A tryptophan lies on a sheet of β-strands in the target, a pyridoxamine 5'-phosphate oxidase family protein from Alphaproteobacteria. It belongs to a hydrophobic patch bordered by charged side chains, the site for a helical minibinder of 68 residues.

Target sequence: MSTKEGMRAMQRSGEASSDRQAARFLASAAKVVSSARYCWLVTRSQNGGANARPMGRIRPNADEKDWIIRFVTDGRSRKVLEMRGSGRAELIFQNDGDDAFALLSGAARLLEGRSAFRRHWRDAYGTYFPGQADRENATFVEVTAQRMDLWIRGVTPEPFGLRPIILERSETGRWHVVPDMGTTVVS

Starting binder sequence: MLTLQELINFASRAKTAGDREEVRKALRKLHKKMMKDAGREFTEERFRKFYAMVLVIGYAIRRVKEAS

Structure prediction before any mutation:
């Protein structure tokens, strides 16, 4: 085996190990996201601050694979105005039974109009949009996660709450664990 | 009495152990009221989970503000 072949084999082995590590964190994060009945949506305000509110979830959304979270909301709302302006959203999921949190950060895309309604509307949403005007203003939001910060007891570092595990998505779509450049306190 | 939103914002700005303890005490009082109003029992476990959620929201707000 040539030196170049040996070096490439070692690099592939290291990448496979790193991929397995990220895959385990992603699997844990997926459990947090799938178990949550609510999430918190944080949006950037026009004045440089931020606003947060709870969002109910209607499950399942078939397109939530590949870390794309979709939800429907009132297109007249401040949260939609803010996402339209910034193009960004933060979503926080909490597992009810465990000390487990996933903060997903990514691009927010508004899906509007008759085509979007036809593609994404589900009868279950009708409870939240009882009138015709409400339904006409229903706006679908697609958040494509590019980063996640995880606090999961038994999975992320001890002591719980001090340091998150941070994953970022590369331009090729691969997730990798990134070093925490500072101390973060949750406890 | 501070609202939940006000305490979340305070949590996002808390930089010292003293600030964090002040936020925690205020959140404990608020959470006890929330449990009473909802007809639910206050427990340390329920509060711990609530407090952790507030801190994560505060962390997210801080990151959003710093990225602006």
């Amino acid at each position: 085996m040539s030196t170049k072949e040996g070096m490439r084999a070692m690099q592939r082995s290291g990448e496979a190990s790193s991929d397995r590590q990220a895959a385990r964190f992603l699997a844990s994060a997926a459990k947090v996201v799938s178990s949550a009945r609510y999430c918190w949506l944080v949006t950037r305000s026009q004045n440089g601050g931020a606003n947060a509110r709870p969002m109910g979830r209607i499950r399942p959304n078939a397109d939530e694979k590949d870390w794309i979270i979709r939800f429907v909301t009132d297109g007249r709302s401040r949260k939609v105005l803010e996402m339209r302006g910034s193009g960004r959203a933060e979503l926080i999921f909490q597992n009810d039974g465990d000390d487990a949190f996933a903060l997903l950060s990514g691009a927010a895309r508004l899906l509007e109009g008759r085509s979007a309604f036809r593609r994404h509307w589900r009868d279950a949403y009708g409870t939240y949009f009882p009138g015709q005007a409400d339904r006409e203003n229903a706006t679908f939001v697609e958040v494509t996660a590019q980063r996640m910060d995880l606090w999961i007891r038994g999975v992320t570092p001890e002591p719980f709450g001090l340091r998150p595990i941070i994953l970022e998505r590369s331009e090729t779509g691969r997730w990798h664990v990134v070093p925490d450049m500072g101390t973060t306190v949750v406890s | 009495m501070l609202t939940l939103q006000e305490l979340i914002n305070f949590a996002s700005r808390a930089k010292t152990a003293g600030d964090r303890e002040e936020v925690r005490k205020a959140l404990r009082k608020l959470h006890k009221k929330m449990m009473k109003d909802a007809g639910r029992e206050f427990t340390e476990e329920r509060f711990r989970k609530f407090y952790a959620m507030v801190l994560v929201i505060g962390y997210a707000i801080r990151r959003v503000k710093e990225a602006s």

Every gain, loss or lack of effect described here, like every structure, comes from computation rather than measurement.

Q: Binder I57, on helix 3, rests against the target's W40 and I92. What does I57Y do?

A: It is predicted to destabilize the complex severely. The binder can no longer be placed reliably, so there are no new contacts to read. Tyrosine is probably too large for this hydrophobic spot, and I57 stays.

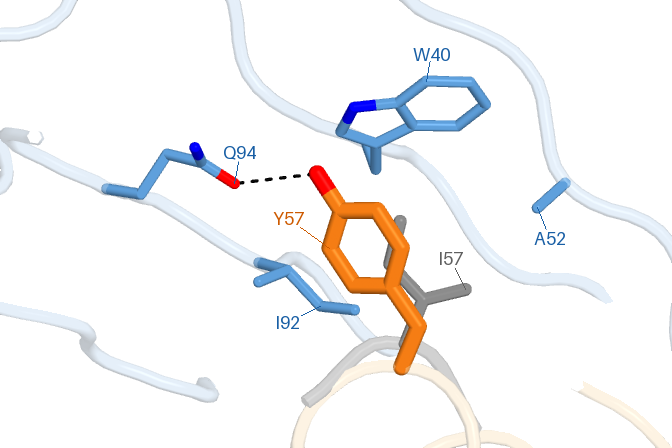
I57Y near target W40 and I92, with the old side chain gray, the new one orange and target residues blue. These views use one predicted model apiece and draw its polar contacts as dashes; the description keeps to bonds found in a majority of the models.

Q: Binder Y59, also on helix 3, touches target L103, W151 and T184 and hydrogen-bonds to D149. How does Y59W fare?

A: The prediction is a less stable complex. Tryptophan keeps the hydrogen bond and the contact with W151 but loses the rest of the packing, which suggests that its double ring fits less well. Y59 is retained.

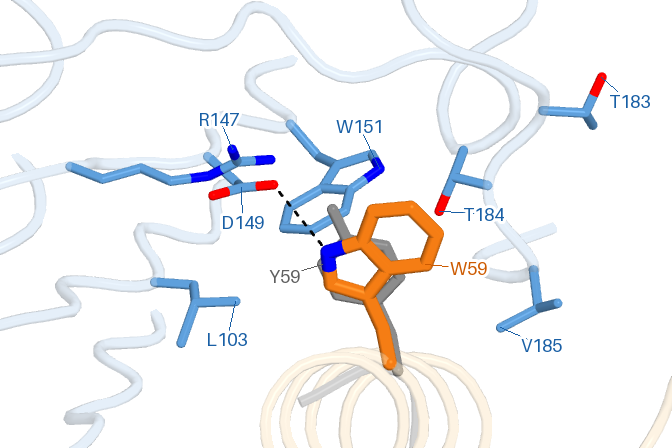
Y59W with target L103, D149, W151 and T184.

Q: On helix 3, binder M53 lies against target W40, Q94 and F101. What follows from M53F?

A: This change is predicted to destabilize the complex and is dropped. Phenylalanine keeps all those neighbors and adds target I92, so the contacts alone do not explain the loss. A flexible methionine may settle among the aromatics more easily than a rigid ring.

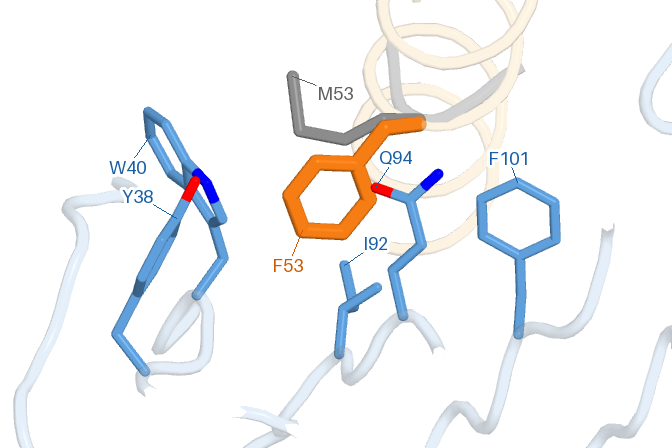
M53F among target W40, I92, Q94 and F101.

Q: Binder R63, late in helix 3, forms salt bridges with target E90 and D149, hydrogen-bonds to S105 and lies against the like-charged R147. What happens with R63Y?

A: A large destabilization is predicted, so R63 stays. Tyrosine keeps only the contact with R147. The lost polar interactions may matter, as may the difficulty of fitting a stiff, bulky ring into this charged edge.

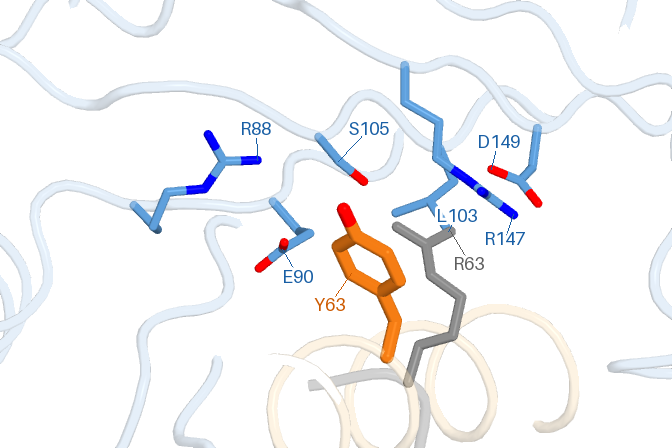
R63Y beside target E90, S105, R147 and D149.

Q: Binder Y59 combines packing on target L103, W151 and T184 with its hydrogen bond to D149. What is the effect of Y59L?

A: It is predicted to destabilize the complex strongly and is not kept. Leucine still meets L103 and W151 but loses D149 and T184, and new contacts from binder A60 to target V42 and E90 do not compensate. Since tryptophan keeps the hydrogen bond and costs less, the position appears to favor an aromatic side chain that can donate one.

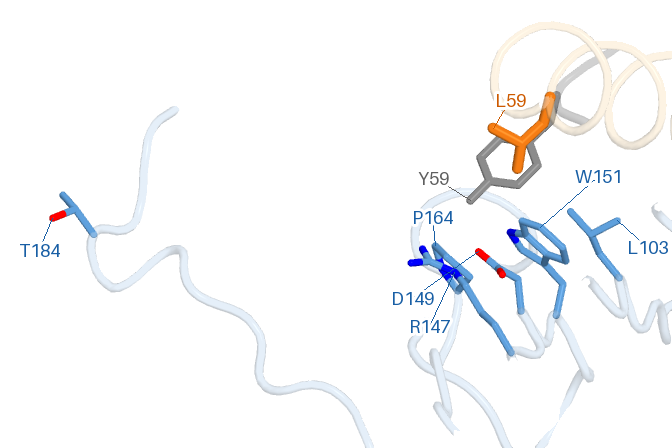
Y59L with target L103, D149, W151 and T184.

Q: Near the end of helix 3, binder K65 touches target G49. How does the complex respond to K65L?

A: The change is predicted to stabilize it, making this the best design so far. Leucine still touches G49, while binder S68 gains a hydrogen bond to target R44 and binder L55 loses contact with target V186. A nonpolar side chain may lie better against the glycine, and removing a positive charge near R44 may also help.

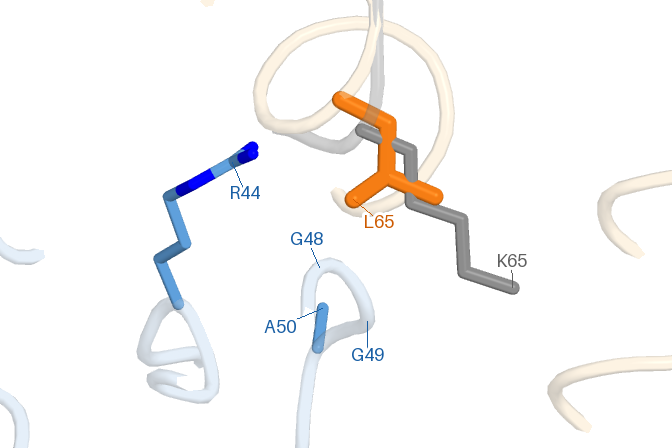
K65L near target R44, G48, G49 and A50.

Q: With K65L carried forward, binder I8 on helix 1 only grazes target W40. What does I8F do?

A: The complex is predicted to become more stable. Phenylalanine packs against both W40 and A52 of the target, probably because its ring spans a gap that isoleucine leaves open. The best design so far now carries K65L and I8F.

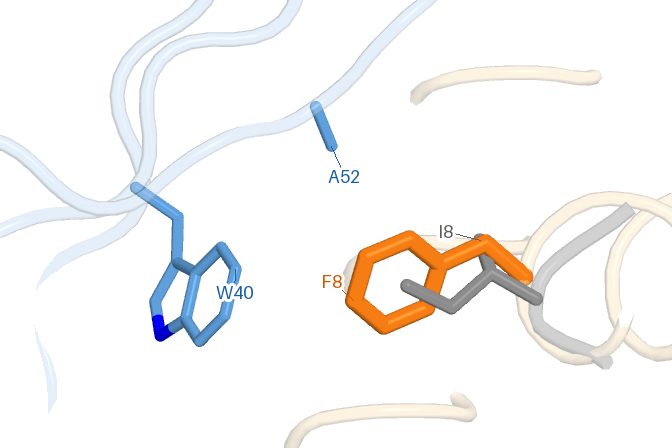
I8F beside target W40 and A52.

Q: In that design, binder R63 still pairs with target D149 and lies against R147, though it no longer engages E90 or S105. What comes of R63L?

A: Predicted stability is about the same, and R63 is kept. Leucine touches R147 without the salt bridge, and binder L55 regains target V186. Relief of the repulsion from R147 may offset the lost attraction. This hints that shape is tyrosine's problem here, although the two changes are made in different designs.

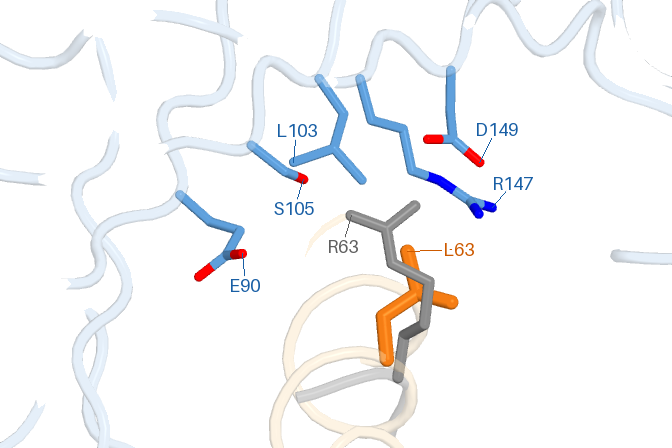
R63L beside target E90, S105, R147 and D149.

Q: Binder I57 still sits on target W40 and I92. How does I57V compare?

A: It leaves the predicted stability essentially unchanged. Valine reaches both partners, so the position seems to tolerate a slightly smaller branched side chain much better than a large aromatic one. I57 remains.

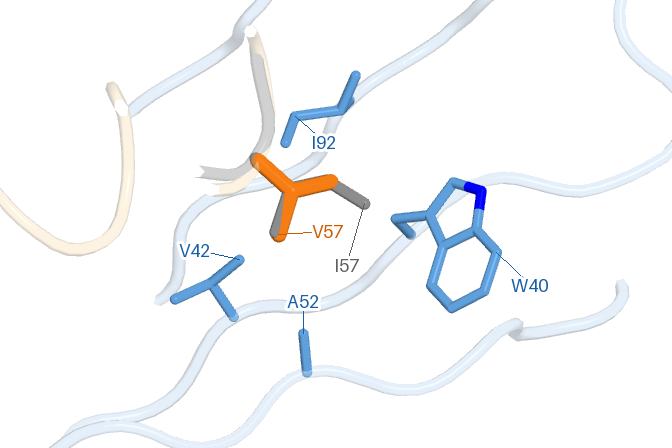
I57V near target W40, V42 and I92.

Q: Binder V56, in the middle of helix 3, nestles among target I92, F101 and W151. What happens with V56I?

A: The change is predicted neither to stabilize nor to destabilize the complex appreciably. Isoleucine meets the same residues, and its extra carbon apparently fits without adding anything useful. The best design so far keeps V56.

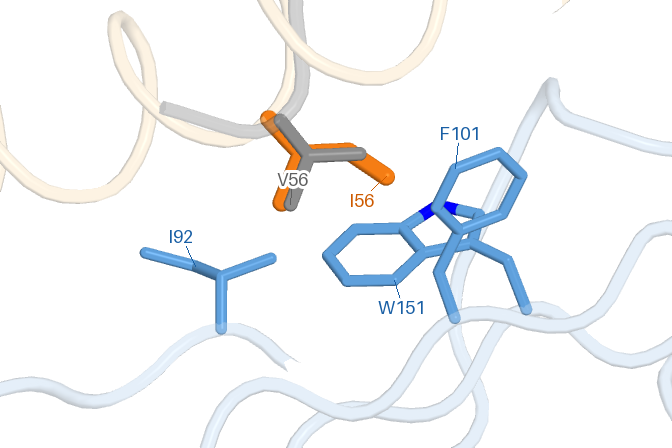
V56I among target I92, F101 and W151.

Q: Binder R20, on helix 2, has no lasting contact with the target. What is the effect of R20N?

A: It is predicted to destabilize the complex greatly, and R20 stays. Asparagine makes no lasting contact either. Elsewhere, binder Q5 loses its hydrogen bond to the backbone of target A50, binder A60 gains contact with target I92, and binder L65 gains a backbone hydrogen bond to target R44. These shifts do not clearly explain the loss. Asparagine is a poor helix former, so it may disturb the binder's own fold.

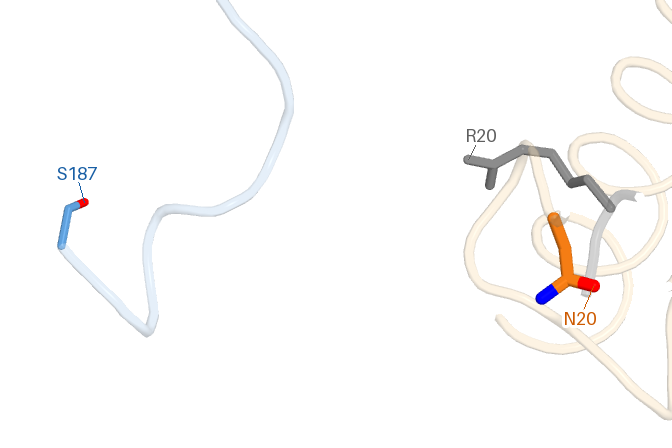
R20N shown with target S187.

Q: Binder R62 lies on helix 3 and also lacks a consistent partner on the target. How does R62Q fare?

A: The predicted effect is neutral, and the change is not carried forward. Glutamine finds no partner either, though binder L55 picks up target V186. Both arginine and glutamine suit a helix, which may be why the exchange matters little.

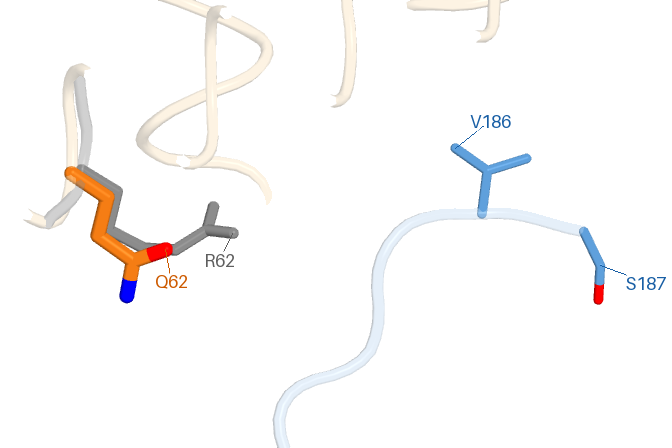
R62Q shown with target V186 and S187.

Q: Early in helix 3, binder K49 makes a backbone hydrogen bond to target Q94 and a hydrogen bond to the backbone of target D96. What does K49V do?

A: The complex is predicted to be about as stable as before, so K49 stays. Valine gives up both bonds and simply rests against D96. Hydrogen bonds at the rim compete with water, so these may be worth little.

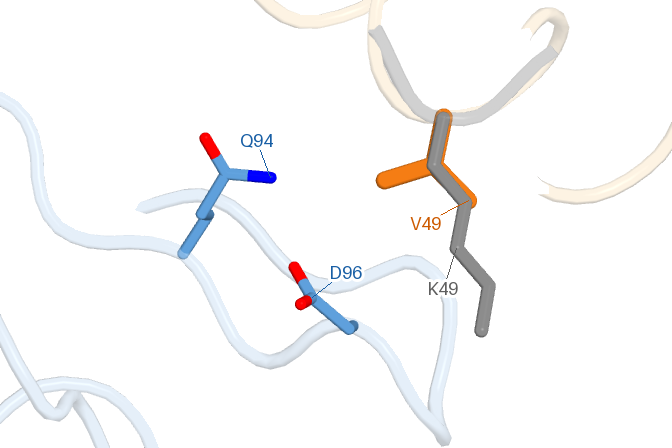
K49V beside target Q94 and D96.

Q: Its neighbor, binder R48, forms a salt bridge with target D99 while sitting close to the positive charge of target R153. What follows from R48Y?

A: Destabilization is predicted, and R48 is retained. Tyrosine lies against target R153 and F160 but cannot form the salt bridge. The attraction to D99 seems to be worth more than the new packing and the relief from repulsion together.

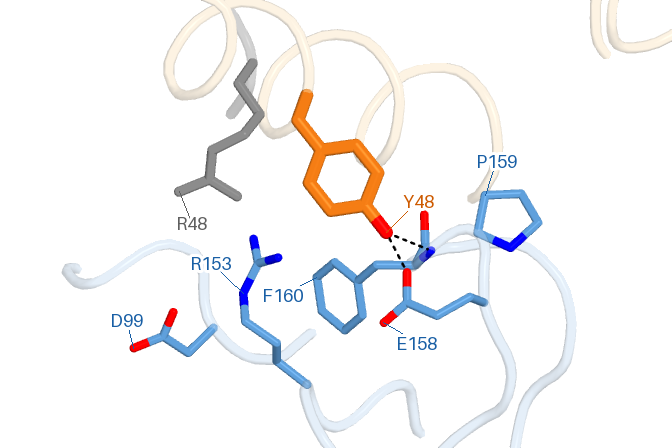
R48Y near target D99, R153 and F160.

Q: Binder K49 still has its hydrogen bonds with target Q94 and D96. How does K49M compare?

A: Predicted stability hardly moves, and the change is set aside. Methionine trades those bonds for contacts with target D98, D99 and F101. As with valine, modest packing seems able to stand in for the polar interactions.

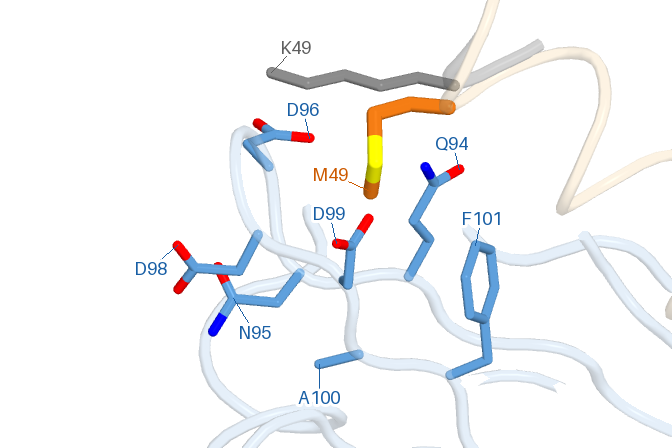
K49M with target Q94, D96, D98, D99 and F101.

Q: Binder A60, on helix 3, touches target L103. What happens with A60R?

A: The change is predicted to destabilize the complex sharply, and A60 stays. No dependable bound arrangement emerges. Although the target's acidic E90 and D149 are nearby, the helix probably lies too close to the sheet here to admit a long, charged side chain.

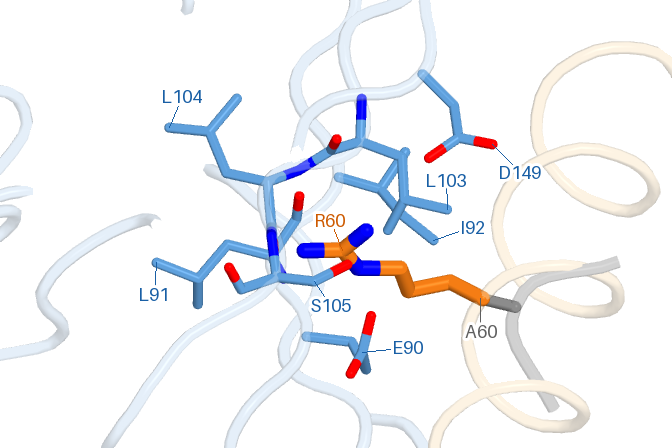
A60R laid onto the earlier design's pose, with target E90, I92, L103 and D149.

The best design overall carries K65L and I8F. It is predicted to form a far more stable complex than the starting binder, and its interface is modelled with confidence.

Final binder sequence: MLTLQELFNFASRAKTAGDREEVRKALRKLHKKMMKDAGREFTEERFRKFYAMVLVIGYAIRRVLEAS

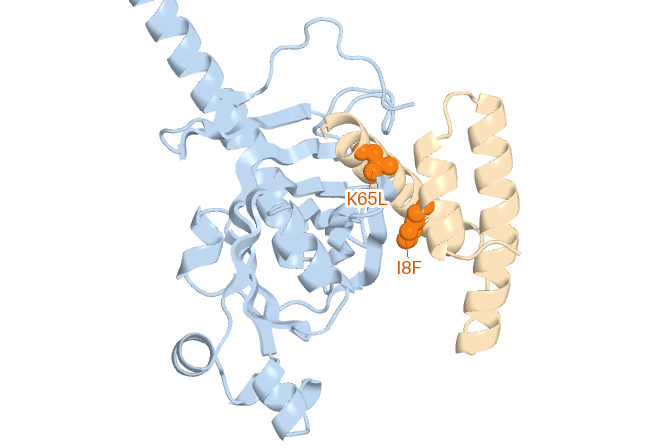
The whole final complex, with the target pale blue, the binder pale orange and the changed side chains, F8 and L65, as orange spheres.

The predictions favor a binder that lays a closely fitted hydrophobic helix across the target's sheet. At its center are a flexible methionine at binder position 53, branched aliphatic residues at 56 and 57, and a small residue at 60, together covering target W40, I92, F101, L103 and W151. Tyrosine is the preferred residue of those tried at binder position 59, where it both packs and hydrogen-bonds to target D149. The predicted gains lie around this center, with a phenylalanine at binder position 8 reaching target W40 and A52, and a leucine at 65 against target G49.

At the rim, the predictions favor arginine at binder position 48, opposite target D99, while binder positions 49 and 62 accept the alternatives tried and 63 takes either arginine or leucine. They argue against the aromatic replacements tried at binder positions 48, 53, 57 and 63, against arginine at 60, and against asparagine in place of R20, even though that binder residue makes no lasting contact with the target.